The target was a nuclear transport factor 2 family protein from Flavobacteriaceae: MLSTVLLLAVLACKESNEIDFDKEKQAILKLHKAQRDYHFDKDSIAFANQLSNQFISVNKGEIKKPERSHTISRYHNYFSSVEFLKWDDISDPVIRFSNDGSMAYTIVDKIVEVSNKAIEGSLSKDKTHFAWTAIYKKYGNEWKIDCVTSTNKPVKD

The starting design was an 88-residue minibinder: MSEETEEEIEEEFRLQFFLYLGDDGEEFLEKVKKEVRKKGLKFDRESLLREALKIYSKETGEVFNSVKEFIAYLDKEKKIPPPFSSSN

This is the structural model for those sequences.
């Protein structure tokens, strides 16, 4: 009798206190996958919507806190200036969570290839290997990107 | 069909100079436009590129033998922005 009551209480506490990290992982993966679609569809607004209002960008020794409208405008310019040939994971992203599930980070290994038409009409292509850390924070029931630290190198063939 | 408006030419150059020069592209284009207008040149692709070459060479010390050589140089030197960076 007492053991049965204790077991039911433990199960109830477990369910009420547990974070379903598999579900949260799938939520992060959905956002991660959508980023590729936004590049190919040139959807700068949808891409910028993944960023929190506190977003910090770190690269090449610089730390920036761009205004959201500035981010949208600059990604609009970028998406308008090139065609994407690749925006592909080299390997599955690493995804890890804080113990309380309020924050996550991804480690991403990406190949980006673009083409542009130079002003004189010739076709140009560039391929770059990016590796970045993206830090996500959960705001209400939505994950947003709070920080990205990015590195890159040219692709050698 | 081959007749481009000044607005269409300017937008193309804005995007290309953004791609070539990042954050500096807008300021650079304004300098080029100012020289084209100051000199009374036709606002067309050829005039913009020739003035851009002159300004770029003066500011950087790079030497180019043609507009074609200048554009090839810029296109080769361009950088793909980091995925989440505004091109700051």
């Amino acid at each position: 009798m007492l053991s049965t009551v204790l077991l039911l209480a433990v199960l109830a506490c477990k369910e009420s206190n547990e974070i379903d990290f598999d579900k949260e992982k799938q939520a992060i993966l959905k956002l991660h996958k959508a980023q590729r679609d936004y590049h190919f569809d040139k959807d700068s607004i949808a891409f910028a919507n993944q960023l929190s209002n506190q977003f910090i960008s770190v690269n090449k020794g610089e730390i920036k806190k761009p205004e959201r409208s500035h981010t949208i405008s600059r990604y609009h310019n970028y998406f308008s200036s090139v065609e994407f040939l690749k925006w592909d994971d080299i390997s599955d992203p690493v995804i890890r969570f804080s113990n309380d599930g309020s924050m996550a980070y991804t480690i991403v290994d990406k190949i980006v290839e673009v083409s542009n038409k130079a002003i004189e009409g010739s076709l140009s292509k560039d391929k770059t290997h990016f590796a970045w850390t993206a830090i996500y924070k959960k705001y209400g029931n939505e994950w947003k990107i709070d920080c990205v630290t990015s590195t890159n190198k040219p692709v050698k063939d | 069909m081959s007749e481009e408006t000044e607005e269409e030419i300017e937008e193309e150059f804005r995007l290309q100079f953004f791609l070539y020069l990042g954050d500096d592209g807008e300021e650079f284009l304004e300098k080029v436009k100012k020289e084209v207008r100051k000199k009374g040149l036709k606002f067309d692709r050829e005039s913009l590129l020739r003035e851009a070459l002159k300004i770029y060479s003066k500011e950087t010390g790079e030497v180019f033998n043609s507009v074609k050589e200048f554009i090839a140089y810029l296109d080769k030197e361009k950088k793909i922005p980091p995925p989440f960076s505004s091109s700051n």

The site had two main parts. The binder's C-terminal loop lay against a largely hydrophobic surface formed by target residues including Phe47, Tyr78, Phe130 and Trp132. The binder's helices met the target's Asn116 to Ile119 segment, where a strand runs into a loop, and the target helix bearing Arg74 and Asn77. Every structure and binding effect described here was computed, not measured. Each change was made on the best design so far, called the incumbent.

## Trial 1: F17H

The F17H variant's predicted grip on the target was far looser than before, and the starting design remained the incumbent. Phe17, in binder helix 1, had only grazed target Ile119, and the histidine variant could not be placed reliably on the target. So slight a contact hardly explained the loss; the phenyl ring may have supported the binder's own fold.

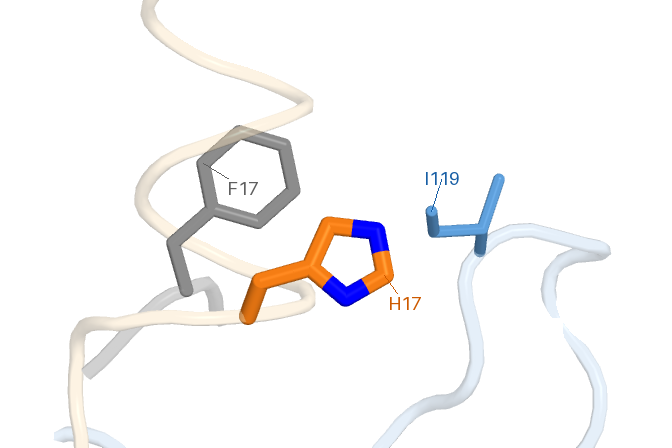
F17H beside target Ile119, with the old side chain in gray, the new one in orange and the target in blue. Only one of the repeated predictions is pictured each time, with dashes for its possible hydrogen bonds; some don't hold up in repeat predictions, and the text doesn't count them.

## Trial 2: K78R

For this binder, K78R was predicted to be binding-neutral, and it was not kept. Lys78, in the binder's loop, had hydrogen-bonded to target Asn116 and Ser124 and formed a salt bridge with target Asp126. Arginine retained the Asn116 bond but merely rested against Asp126, suggesting that lysine's exact polar network was dispensable.

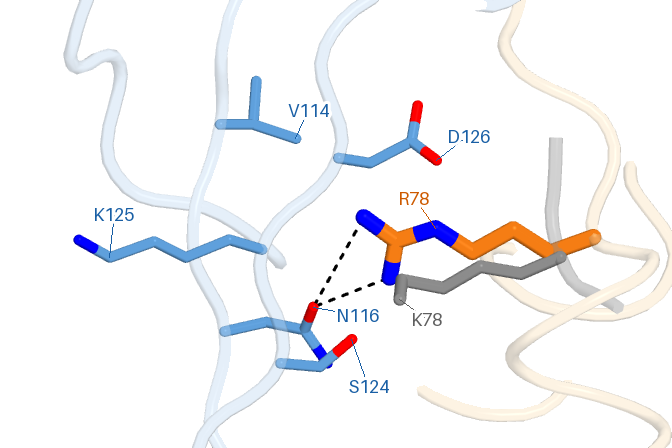
K78R with target Val114, Asn116, Ser124 and Asp126.

## Trial 3: Q16N

With Q16N, computed binding improved, and the variant became the incumbent. Gln16, in binder helix 1, had hydrogen-bonded to the backbone of target Lys117 and leaned on target Ile119. Asparagine preserved both contacts, added a bond to the Ile119 backbone and touched target Ala118. Binder Ile71 also reached Ile119, though binder Leu15 and Asp75 gave up contacts. The shorter side chain probably placed its amide better against the target's main chain.

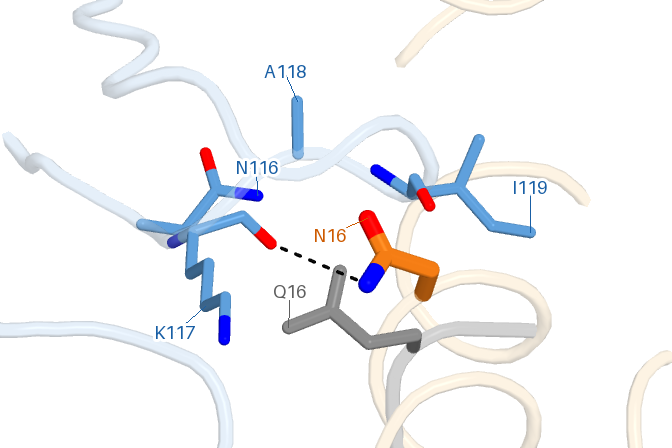
Q16N with target Asn116, Lys117, Ala118 and Ile119.

## Trial 4: Y20E

Between Y20E and the incumbent, the predicted advantage went to the incumbent. Tyr20, in binder helix 1, had lain against target Ile119, whereas glutamate found no lasting partner. Binder Asn16 lost its bond to the Ile119 backbone, and binder Arg14 its bond to target Asn77. A carboxylate was probably a poor substitute for an aromatic ring beside a hydrophobic side chain.

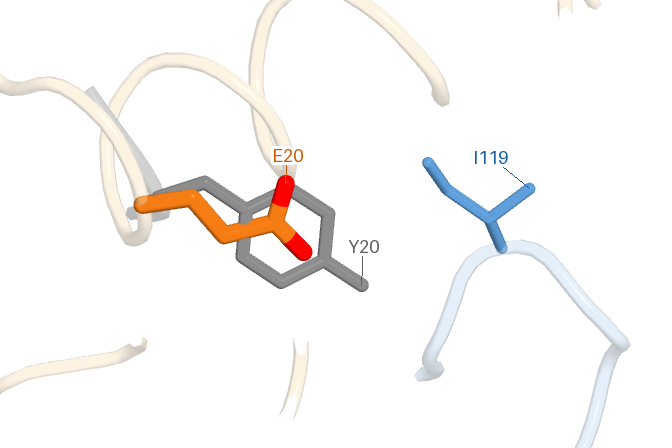
Y20E with target Ile119.

## Trial 5: E12H

The E12H variant's modelled grip was tighter than before, and the change was carried forward with Q16N. Glu12, in binder helix 1, had only skimmed target Lys117, Ala118 and Ile119. Histidine settled against Lys117 and Ile119 and hydrogen-bonded to the target backbone at Ala118 and Ile119. Its ring offers both a flat packing face and hydrogen-bonding nitrogens, which plausibly suited a segment presenting nonpolar surface beside accessible backbone.

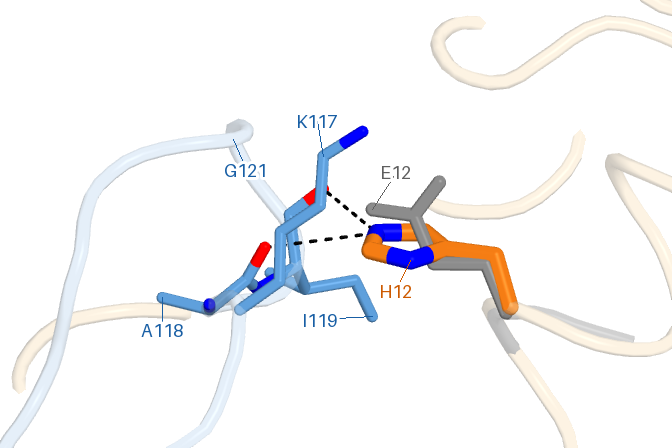
E12H with target Lys117, Ala118, Ile119 and Gly121.

## Trial 6: F13H

For this binder, F13H was predicted to hinder binding and was dropped. Both rings at this helix 1 position touched target Ile119, but with histidine, binder Arg45 lost a bond to the Ile119 backbone and binder Ile80 lost contact with target Val112 and Lys127. The smaller, more polar ring may have covered the isoleucine less effectively.

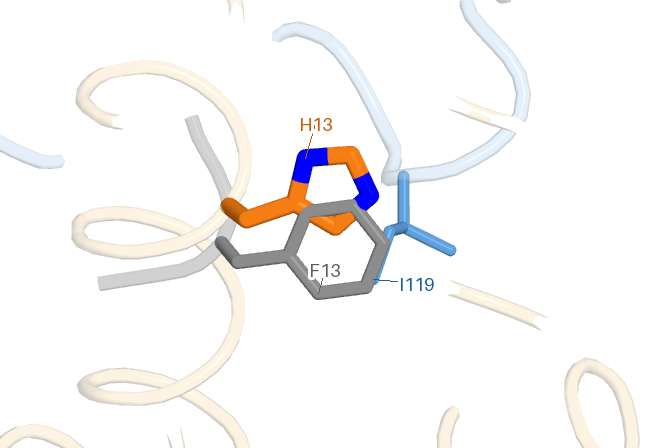
F13H with target Ile119.

## Trial 7: P82G

With P82G, computed binding held steady, and the incumbent stayed. Pro82, in the binder's loop, had rested on target Asn59, while glycine only brushed target Tyr75 and Phe130. Binder Ile80 lost some packing, but the backbone of binder Ser86 gained a hydrogen bond to target Ser57. A more flexible loop may have traded contacts of similar value.

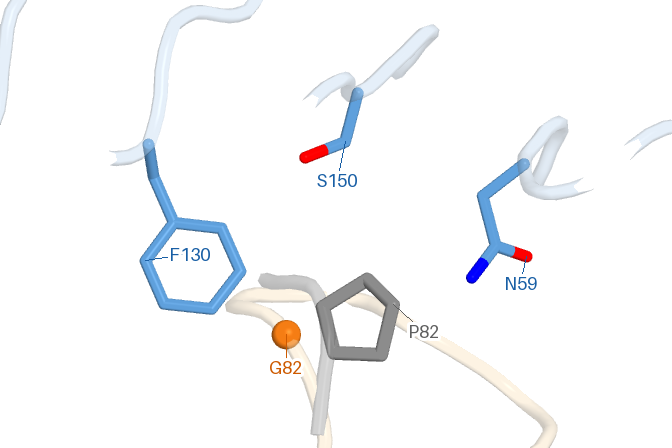
P82G with target Asn59, Phe130 and Ser150.

## Trial 8: F84D

Set against F84D, the incumbent had the advantage in predicted binding and was retained. Phe84, in the binder's loop, had filled a pocket lined by target Gln35, Phe47, Leu51, Phe55, Trp132, Ile145 and Val148, while its backbone bonded to target Ser57 and Tyr75. Aspartate made only glancing contact with Tyr75 and Val148. The likely cost was a vacated hydrophobic pocket, which a short, charged side chain could not enter without shedding its water.

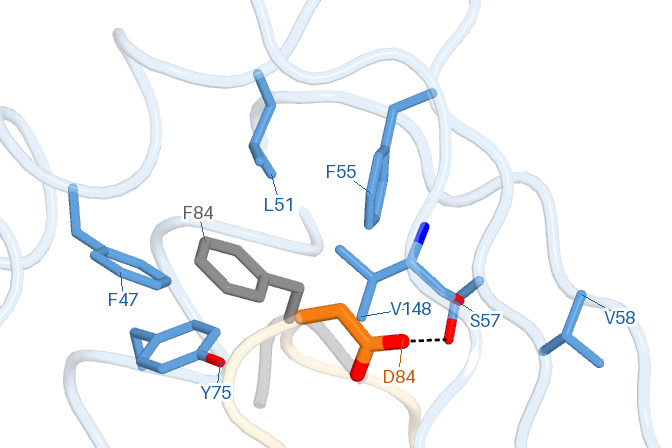
F84D with target Phe47, Leu51, Phe55, Ser57, Tyr75 and Val148.

## Trial 9: L49F

The L49F variant's predicted grip was looser than before, so leucine stayed. At this position in binder helix 3, both side chains met target Ile119, and the contacts did not explain the difference. The larger ring may have crowded its neighbours.

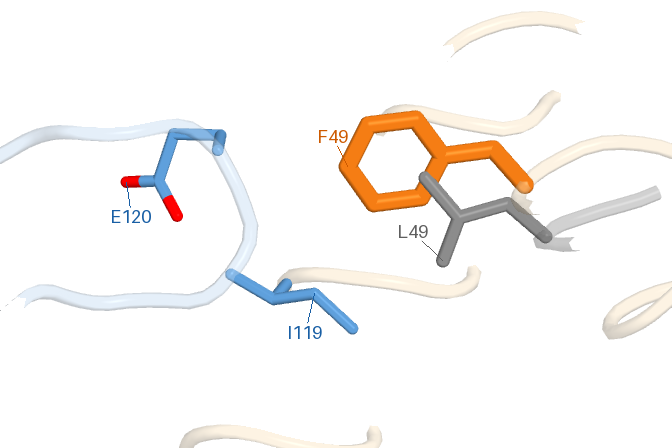
L49F with target Ile119 and Glu120.

## Trial 10: I71A

For this binder, I71A was predicted to help binding, and it joined E12H/Q16N in the incumbent. Ile71, in binder helix 4, had pressed on target Ile119, which alanine scarcely reached. Binder Tyr20 gained a hydrogen bond to the Ile119 backbone as binder Arg45 lost its own. Binder Asp75 bonded to target Ser124 and no longer sat near the like charge of target Glu120. Removing bulk apparently let the target loop settle more favorably, outweighing the lost packing.

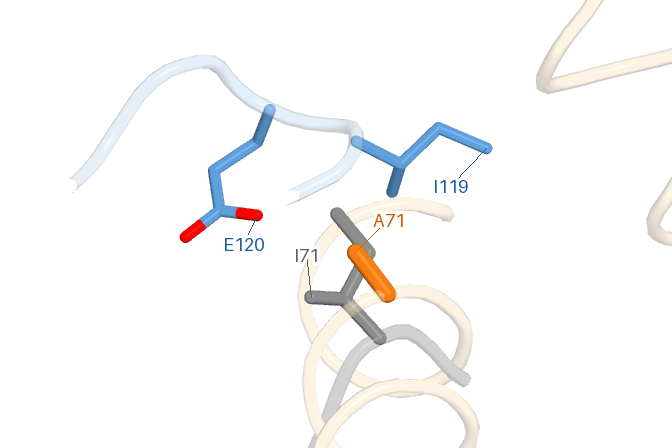
I71A with target Ile119 and Glu120.

## Trial 11: S85E

With S85E, modelled binding deteriorated, and the change was discarded. Ser85, in the binder's loop, had hydrogen-bonded to target Asn59 and, through its backbone, to target Arg74 and Tyr75. Glutamate replaced these bonds with salt bridges to target Lys64 and Arg74. Nearby, binder Pro82 lost its backbone bond to Tyr75, and binder Phe84 parted from target Leu51. The new charge pairs probably could not repay the disturbance to the loop's seating.

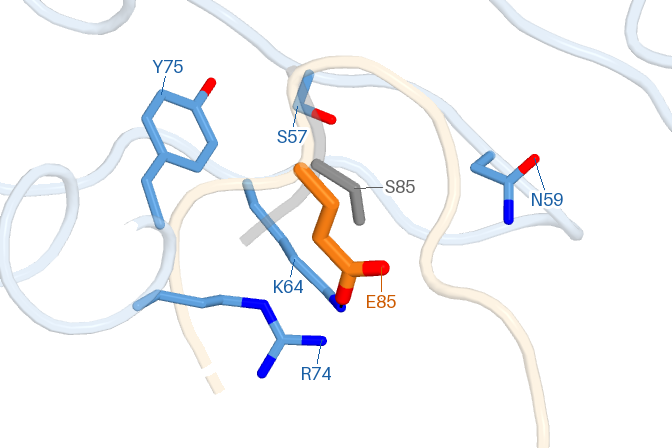
S85E with target Asn59, Lys64, Arg74 and Tyr75.

## Trial 12: P81Y

P81Y against the incumbent was a tie in predicted binding, so proline stayed. Pro81, in the binder's loop, had touched target Tyr78, and tyrosine reached target Arg74 as well. Binder Leu19 gained contact with Tyr78, but binder Ile80 lost its packing against Tyr78 and target Val114. The larger residue seemed to redistribute contact without net benefit.

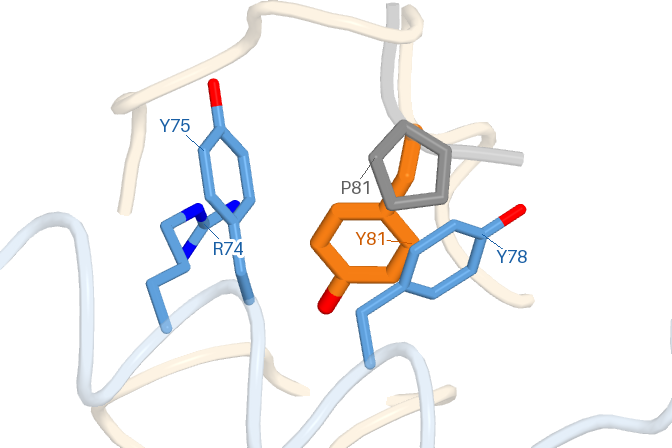
P81Y with target Arg74, Tyr75 and Tyr78.

## Trial 13: F13I

The F13I variant's computed grip was looser than the incumbent's, and it was set aside. Isoleucine in binder helix 1 still met target Ile119. Among other shifts, binder His12 exchanged its bond to the Ile119 backbone for one to that of target Lys117, and binder Ile80 left target Tyr78. Since histidine had also fallen short, neither a ring nor hydrophobicity alone appeared sufficient here; phenylalanine supplied both.

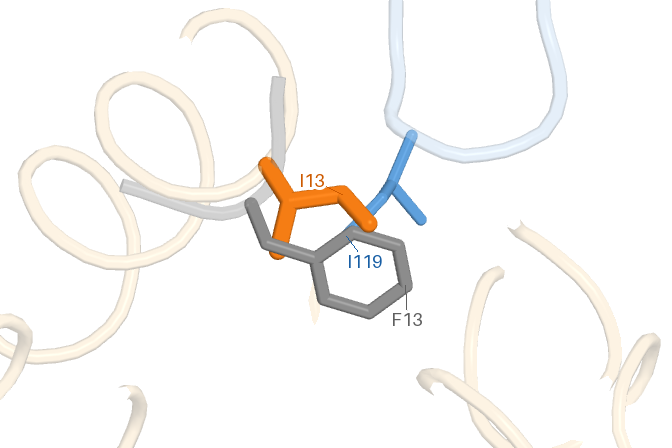
F13I with target Ile119.

## Trial 14: K79Q

For this binder, K79Q was neutral for predicted binding and was not adopted. Lys79, in the binder's loop, had made little contact with target Lys60, whereas glutamine hydrogen-bonded to it. Binder Ile80 also gained contact with target Lys127 and Thr128. These additions brought no clear benefit, perhaps in part because water competes well for lysine's hydrogen bonds.

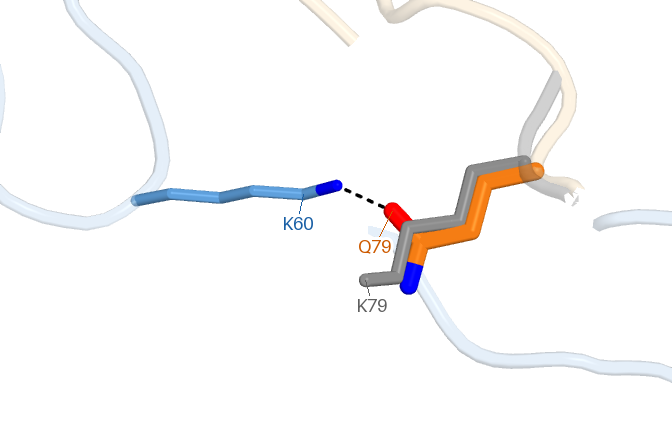
K79Q with target Lys60.

## Trial 15: P83L

With P83L, predicted binding deteriorated, and the incumbent stood. Pro83, in the binder's loop, had nestled against target Phe130 and Trp132. Leucine kept Trp132 and reached target Phe47 and Trp87 but left Phe130, while binder Ile80 lost contact with target Val114 and Asp126. Proline's compact, rigid ring may have held the loop in a shape that served its neighbours.

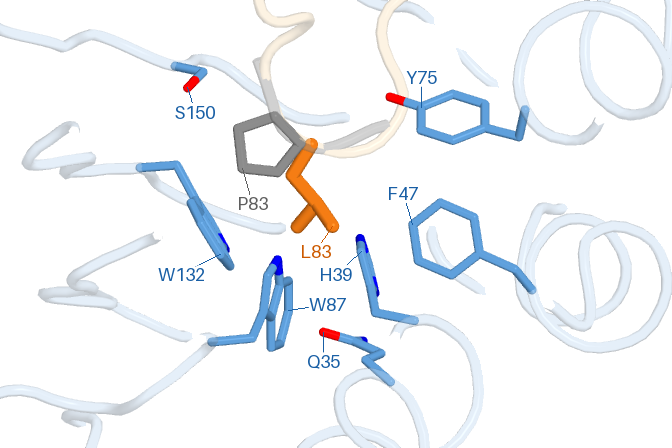
P83L with target Phe47, Tyr75, Trp87 and Trp132.

## The final design and what the target wants

The best design overall was E12H/Q16N/I71A, predicted to bind far better than the start: MSEETEEEIEEHFRLNFFLYLGDDGEEFLEKVKKEVRKKGLKFDRESLLREALKIYSKETGEVFNSVKEFAAYLDKEKKIPPPFSSSN

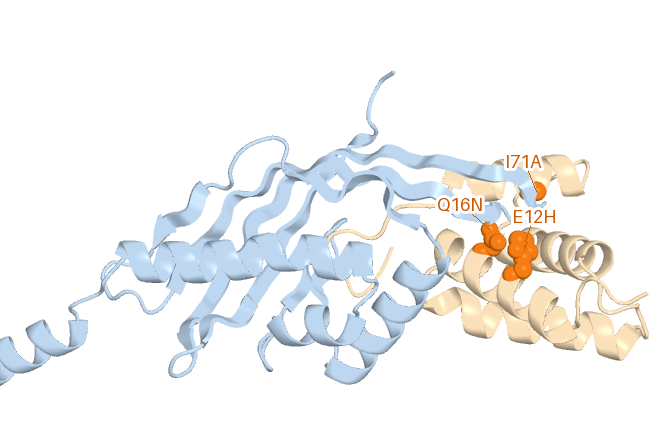
The whole final complex, with the target in pale blue, the binder in pale orange and the E12H/Q16N/I71A side chains as orange spheres.

The predictions favored a binder that held two regions of the target. All the gains came around target Ile119, where binder His12 and Asn16 supplied compact polar groups that bonded to the target's backbone. Around that isoleucine, the preferred binder side chains were the large aromatics Phe13 and Tyr20, leucine over phenylalanine at 49, and a small alanine at 71. Binder Phe17 was worth preserving despite its modest initial contact.

In the other region, the predictions favored a binder loop that placed the hydrophobic ring of Phe84 in the target's pocket, flanked by rigid Pro83 and small, hydrogen-bonding Ser85. Binder Ile80 packed broadly there but was never varied. Binder positions 78, 79, 81 and 82 each tolerated the one substitution tried, without gain.

The predictions argued against acidic side chains at binder positions 20, 84 and 85, histidine at 13 or 17, isoleucine at 13, and added bulk at 49 or 83. A new salt bridge or a wider reach did not by itself improve predicted binding, so each change was best judged together with what its neighbours gained or lost.